User: How does a binder grip a surface where greasy leucines sit among histidines on a helix, beside a loop of polar side chains and backbone groups? That is the problem posed by UPF0102 protein SAMN05216578_11261, from Gammaproteobacteria.

The target is: MVSGRRTLRQISGDQAERHAEQLLLGAGMRLLARNYRCKQGELDLVMRDADTVVFVEVRYRRRDLWGDAAETVDWRKQKRVIAAAHHYLLTHPHLANQPCRFDVIAAIGDPADPASYRWLREAFTC

The starting nanobody is: EVQLVESGGRLVRTGGSLRLSCAASGFTTDSYTMGWFRQAPGKEREVVAAIDWSSGTTTHASFVKGRFTISRDNAKNTVYLQMNSLKPEDTAVYYCAAVILERRGGPRLRFYWGQGTQVTVSS

Backbone model:
């Protein structure tokens, strides 16, 4: 039974974020922040890959709810992610002038199944 | 090249007001965030307020809530910090800063700093 605290979708999204984090840690990255929020936007994960700061968005979709067209690009969301990255850097200025990257981890279907995850490196095209 | 020039810092009495200005030039994009930082003697530099240039969204640190206001003048490429109800603990060097996502040579979040302007609040 889904409690009044969280819906099934919220629980699946939280699972997807945790699995995404583990996938990135297993790839040798280091965690800098989870669920960073500011007025300008939010960042699901901020990671360190060697000298590169990686801002990661985790997307979860249930396959049986795939009536909606898959979102390929949402430029308004990109602007909010970039604005949130700016704000993160304002509070962590020691990371200034480092290379950065914006990645997406997409989870489709069962968030507990590792095969459900796709890691899209540099998902914001230059 | 991006340049940030602060002005307006001076000695003021407790309870007084002061407006800092930061003239900005050299931006090649309108996708940037500007902010004010301060650094008191023996303390780390801390963010005071920020404004996202494209949206105009502002953020203020909790320790200045209701007393300081960041604003901008697009025509002059200038950012202001209006400081009211000043306290001795507001004494610091105030720095203007900008954060830009630069894409040339690979994506990079660049931080540009002004030289700083001294604000001193006397008892």
């Amino acid at each position: 039974m889904v409690s009044g605290r969280r819906t099934l979708r919220q629980i699946s999204g939280d699972q997807a974020e945790r699995h995404a984090e583990q996938l990135l840690l297993g790839a040798g990255m280091r965690l800098l922040a989870r669920n960073y929020r500011c007025k300008q936007g939010e960042l699901d994960l901020v990671m360190r890959d060697a000298d590169t700061v990686v801002f990661v968005e985790v997307r979860y979709r249930r396959r049986d709810l795939w009536g909606d067209a898959a979102e390929t690009v949402d430029w308004r969301k990109q602007k909010r992610v970039i604005a949130a990255a700016h704000h993160y850097l304002l509070t962590h200025p020691h990371l200034a002038n480092q290379p950065c990257r914006f990645d997406v981890i997409a989870a489709i279907g069962d968030p507990a199944d590792p095969a459900s995850y796709r890691w899209l490196r540099e998902a914001f095209t230059c | 090249e991006v340049q940030l020039v602060e002005s307006g810092g001076r000695l003021v009495r407790t309870g007084g007001s002061l407006r800092l200005s930061c003239a900005a030039s050299g931006f090649t994009t309108d996708s940037y965030t500007m902010g004010w930082f301060r650094q008191a003697p023996g303390k780390e530099r801390e963010v005071v307020a920020a404004i996202d240039w494209s949206s105009g969204t502002t953020t203020h640190a909790s320790f200045v809530k209701g007393r300081f206001t960041i604003s901008r003048d697009n025509a002059k490429n200038t950012v202001y910090l209006q400081m009211n109800s000043l306290k001795p603990e507001d004494t610091a060097v105030y720095y203007c800063a900008a954060v830009i996502l630069e894409r040339r040579g690979g994506p990079r979040l660049r931080f540009y700093w002004g030289q700083g302007t001294q604000v001193t609040v006397s008892s």

Advisor: It has to cover the nonpolar surface while giving buried polar groups hydrogen-bond partners. With each chain numbered sequentially, not by an antibody scheme, the binder's CDR3 lies against the target's H86, L89 and L90 and along its stretch from N97 to C100. CDR1 also meets target H86, and CDR2 reaches target K39 and Q40. Every structure and every shift in binding here comes from computation, not measurement. Each candidate is built on the best design so far, called the template.

User: Is there any binding benefit from P107S with F111L?

Advisor: Yes, a large predicted benefit. In CDR3, S107 keeps proline's backbone hydrogen bond with target C100 and also nestles against that residue. L111 gives up phenylalanine's contacts with target L89 and L90, stays on P93 and A96, and adds a backbone hydrogen bond to N97. Neither change can take the credit alone, and both enter the template.

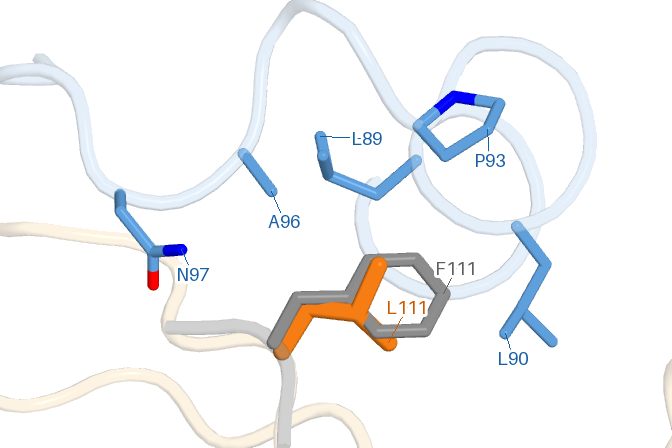
F111L is shown near target L89, L90, P93, A96 and N97, with the old side chain gray, the new one orange and target residues blue. Here and below, any dashes link polar atoms that lie close in one sampled model; only those that persist from model to model count as bonds in the text.

User: With R110K, would you call the result a stronger or weaker binder?

Advisor: Neither; it is predicted to be comparable. This CDR3 arginine only grazes target N97, and lysine settles more closely against it, to no evident gain. The template keeps R110.

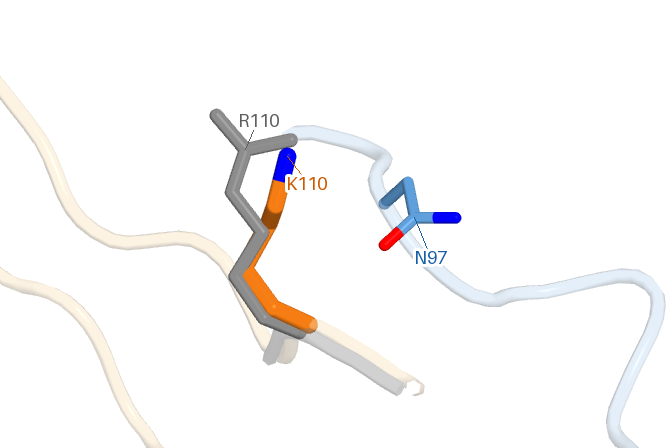
R110K is shown beside target N97.

User: Is the candidate with T59R and R108K an improvement over the template?

Advisor: No, it's a predicted step backward. In CDR2, T59 touches target K39 and hydrogen-bonds to H87, whereas arginine only leans on H87, which now bonds to binder D52. In CDR3, K108 touches target N97 and Q98 but lacks arginine's bond to the N97 backbone and its contact with P99. Either set of losses could be responsible, and neither change is kept.

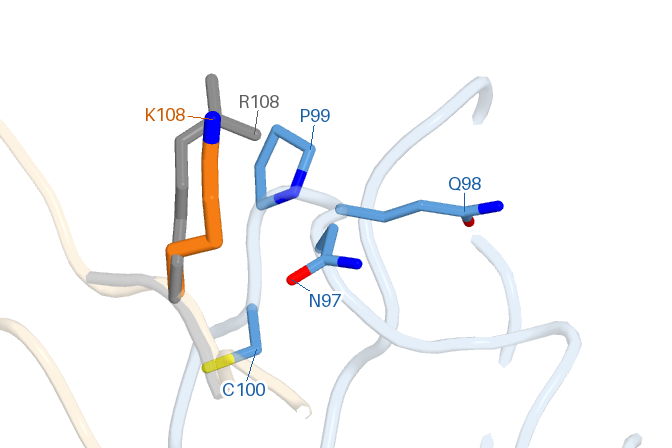
R108K is shown with target N97, Q98, P99 and C100.

User: Do R108G and L111I together strengthen binding?

Advisor: No, predicted binding gets far weaker. In the template, R108 bonds to the target's N97 backbone and lies along Q98 and P99, while L111 covers target P93 and A96. The candidate cannot be placed reliably, so its contacts are unknown. Glycine removes a side chain and isoleucine branches closer to the backbone, and either might unsettle CDR3.

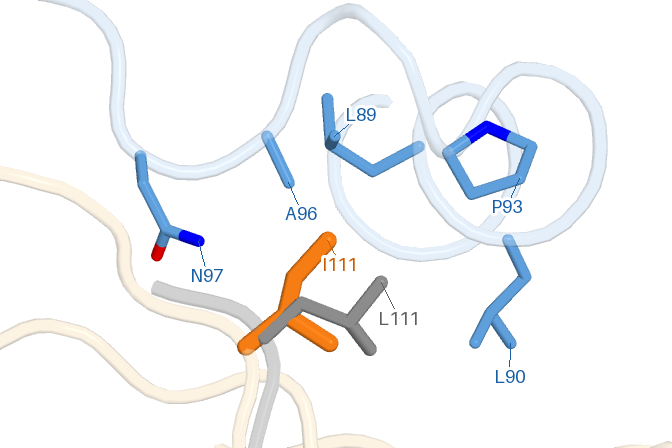
L111I is laid onto the earlier design's pose, near target P93, A96 and N97.

User: Is the nanobody a worse binder after T33I?

Advisor: No, it is expected to bind about the same. This CDR1 threonine hydrogen-bonds to target H86, while isoleucine rests against H86, H87 and L90. The backbones of binder S31 and L101 pick up bonds to that same H86, but contacts elsewhere go, including binder L101 with target I82. The gains and losses seem to cancel, and T33 stays.

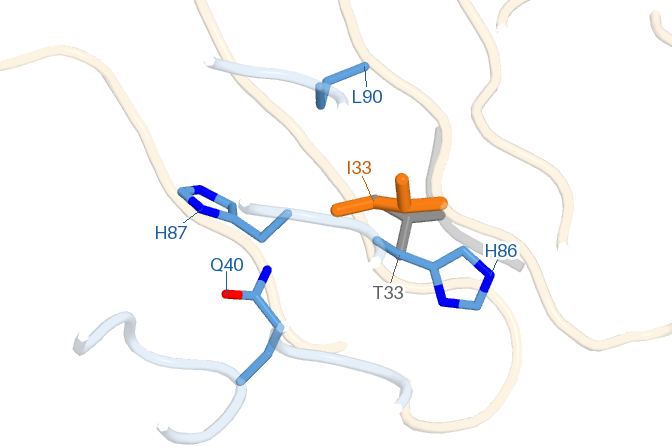
T33I is shown with target Q40, H86, H87 and L90.

User: Does binding survive Y32L and R103L intact?

Advisor: No, it weakens sharply in the prediction. CDR1 position 32 only brushes target H86 with either side chain. In CDR3, R103 hydrogen-bonds to the backbone of target C126, and leucine offers just nonpolar contact there. That bond may matter, or tyrosine may support the binder's own loops, but the contacts don't readily explain so large a drop.

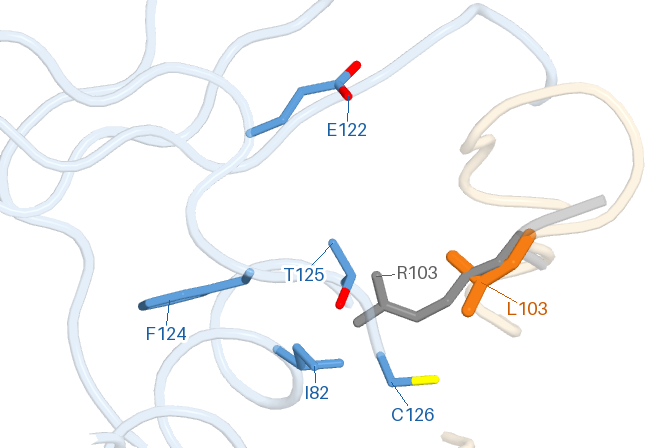
R103L is shown near target I82, F124, T125 and C126.

User: Does S31R bring any binding benefit?

Advisor: None. It's a predicted liability. Serine in CDR1 scarcely reaches target H86, and arginine skims K79, I82, H86 and C126 without settling on any. Binder R110 gains contact with target N97, while binder L109 loses target L89. A positive charge near the target's K79 may be unwelcome.

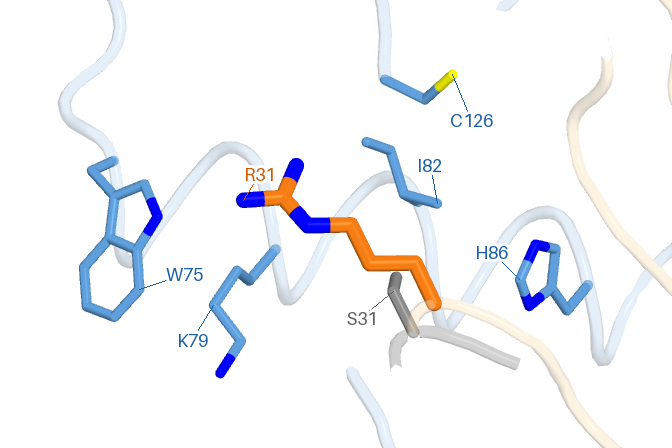
S31R is shown with target W75, K79, I82, H86 and C126.

User: Would S107Q make a stronger or weaker binder?

Advisor: Neither; computed binding is much as before. The backbone pairing with target C100 persists. Glutamine trades serine's packing for another hydrogen bond to that backbone, while binder R103 loses its bond to target C126. The position seems to work largely through its main chain, and S107 stays.

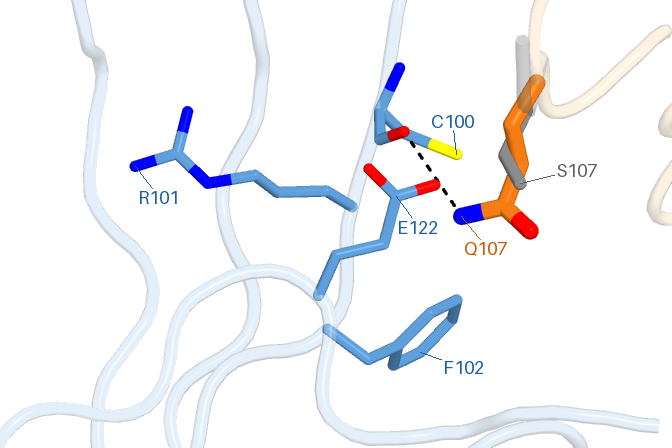
S107Q is shown with target C100, R101, F102 and E122.

User: Does the R110F candidate improve on the template?

Advisor: No, it's a long step backward in the prediction. Phenylalanine lies against target N97, which arginine hardly reaches, and binder L109 loses contact with target L89. Since lysine is tolerated, this position probably suits a flexible, charged side chain better than an aromatic ring.

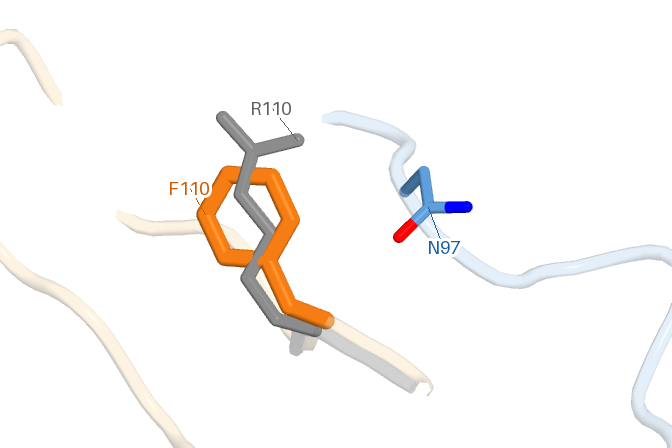
R110F is shown beside target N97.

User: Does L101I strengthen binding to the target?

Advisor: Yes, it strengthens predicted binding. Leucine in CDR3 touches target I82 and F102; isoleucine leaves I82, keeps F102 and adds H86, C100 and C126. Its neighbours shift too: binder R103 exchanges its bond to target C126 for contact with T125, and binder L109 exchanges target A85 for V53. Branching nearer the backbone apparently fits better between the target's helix and strand. I101 joins the template.

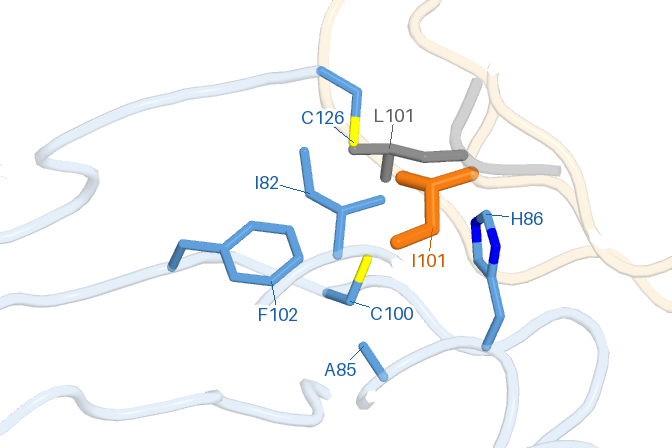
L101I is shown with target I82, H86, C100, F102 and C126.

User: After L109H, is this a worse binder than the template?

Advisor: Yes, it is modelled to bind far worse. L109 in CDR3 sits among target V53, F55, L89 and C100, and its backbone pairs with those of N97 and Q98. Histidine loses all of this, retaining only a faint touch on N97. A polar ring is probably a poor match for that greasy pocket.

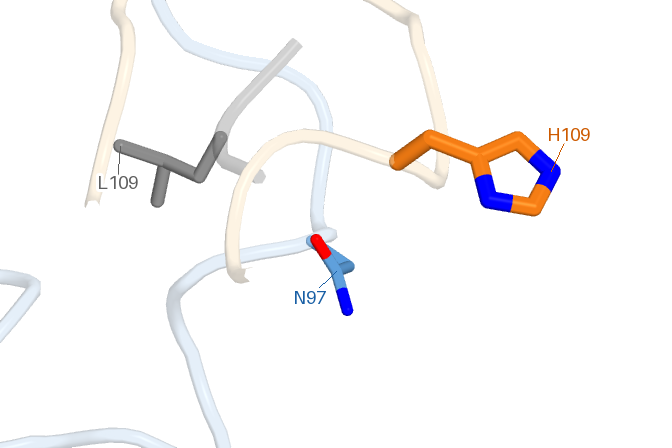
L109H is shown near target N97, with the old binder laid onto the new pose.

User: Now that the template carries I101, does binding survive R110K intact?

Advisor: Yes, it is predicted to stay intact and about level. R110 now hydrogen-bonds to target N97, and lysine does the same. The two positive side chains again look interchangeable, and arginine remains.

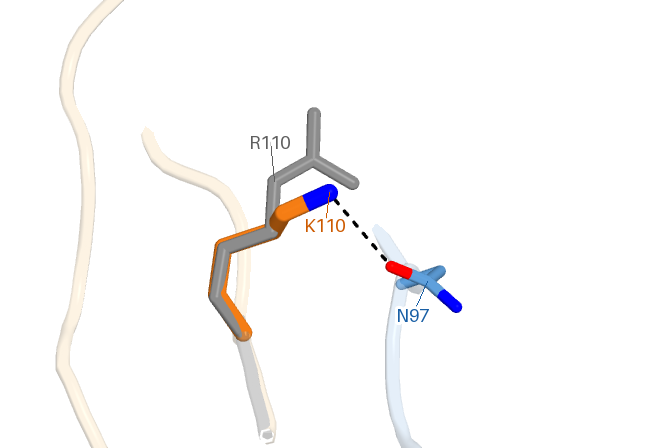
R110K is shown next to target N97.

User: Is there any binding benefit from L109A?

Advisor: No benefit and no harm are predicted. Alanine gives up leucine's contacts with target V53, F55, L89 and C100 but preserves the backbone bonds to N97 and Q98. Among other shifts, binder I101 reaches target L89, and binder T33 loses its bond to target H86. Set beside histidine, this suggests that keeping the backbone paired matters more than filling the pocket. The template retains L109.

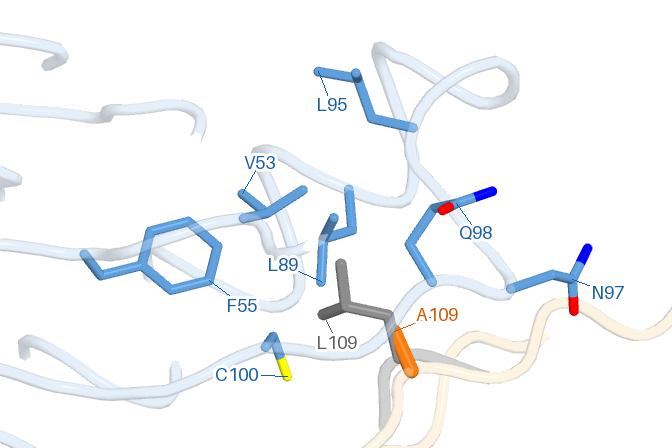
L109A is shown with target V53, F55, L89, N97, Q98 and C100.

User: If V99Y is made, is the binder stronger or weaker?

Advisor: Far weaker, by prediction. This CDR3 valine sits against the target helix at H86, L89 and L90. No trustworthy arrangement of the complex emerges with tyrosine, so there are no new contacts to read. The ring is plausibly too large for the space.

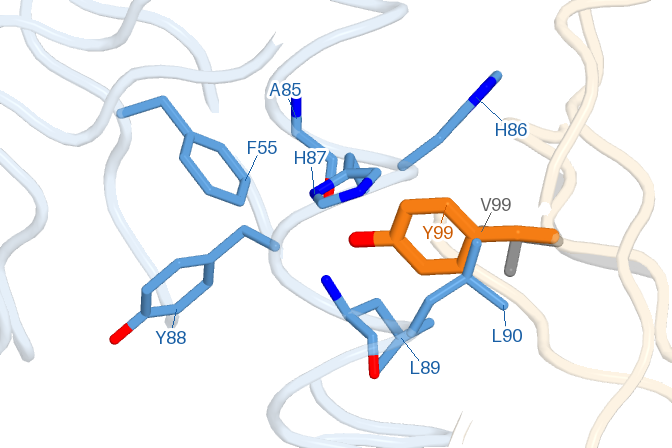
V99Y is laid onto the earlier design's pose, near target H86, L89 and L90.

User: Is the V99A candidate an improvement over the template?

Advisor: Yes, a predicted improvement. Alanine touches the same target H86, L89 and L90 with less bulk. Binder R108 gains contact with target Q98, and binder L111 trades target A96 for L89. Together with the tyrosine result, this suggests that a small residue lets CDR3 seat more comfortably on the helix. A99 is carried forward.

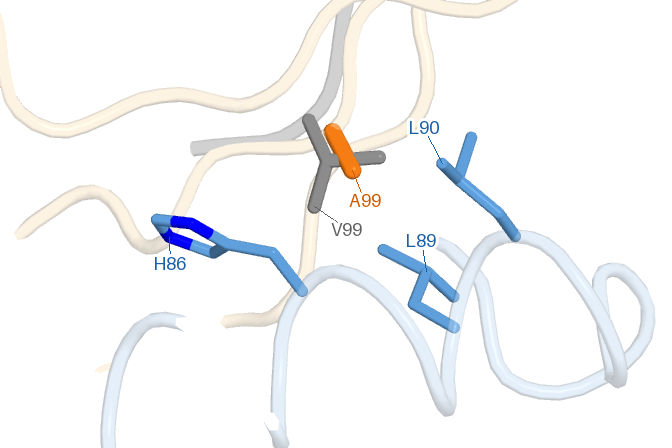
V99A is shown with target H86, L89 and L90.

User: Do T57P and I101L strengthen binding?

Advisor: No, computed binding gets weaker. In CDR2, T57 rests on target K39 and Q40, which proline only grazes. L101 meets the same target residues as isoleucine, though binder R108 loses target Q98. The earlier comparison at position 101 makes leucine a suspect, but proline's share cannot be separated. Neither change is kept.

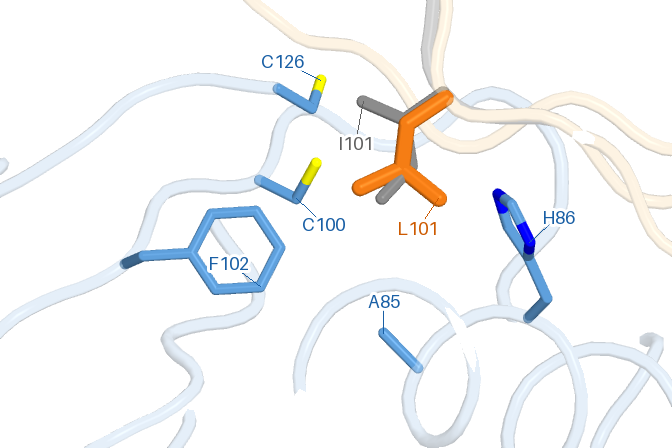
I101L is shown with target A85, H86, C100, F102 and C126.

User: Which design ranks best overall?

Advisor: The one carrying V99A, L101I, P107S and F111L, all in CDR3. It is predicted to bind far better than the start, and its interface is modelled with confidence.

Its sequence is: EVQLVESGGRLVRTGGSLRLSCAASGFTTDSYTMGWFRQAPGKEREVVAAIDWSSGTTTHASFVKGRFTISRDNAKNTVYLQMNSLKPEDTAVYYCAAAIIERRGGSRLRLYWGQGTQVTVSS

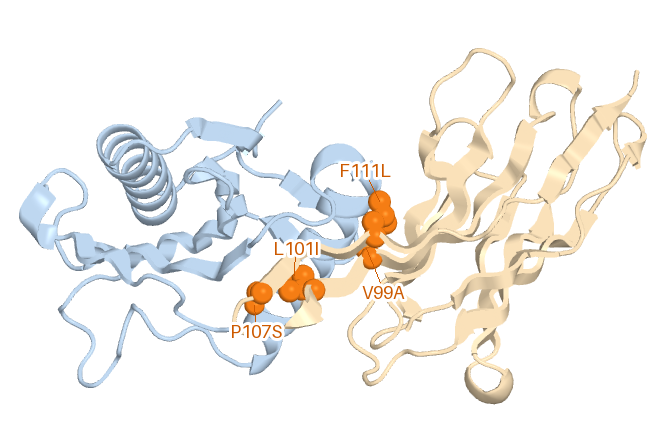
The whole final complex is shown with the target pale blue, the binder pale orange and the side chains that differ from the start as orange spheres.

User: What does this target want from a binder?

Advisor: The predictions favor a CDR3 that fits closely against the target helix while the backbones of binder positions 107 and 109 pair with target C100, N97 and Q98. On the binder, they favor small alanine at 99 and branched, nonpolar isoleucine at 101. Serine or glutamine serves at 107, leucine or alanine at 109, and arginine or lysine at 110. The best design also has R108 bonding to the target's N97 backbone and L111 against target L89 and P93, although neither position is varied alone. Around this core, binder T33 and T59 hydrogen-bond to target H86 and H87, and framework F37 covers target L90.

The predictions argue against a bulky ring at binder position 99, histidine at 109, phenylalanine at 110 and arginine at 31. They also disfavor the pairs that replace R103 or R108, and T57P with I101L, without showing how the blame divides. Overall, they favor side chains that fit the available space and leave the backbone hydrogen bonds undisturbed.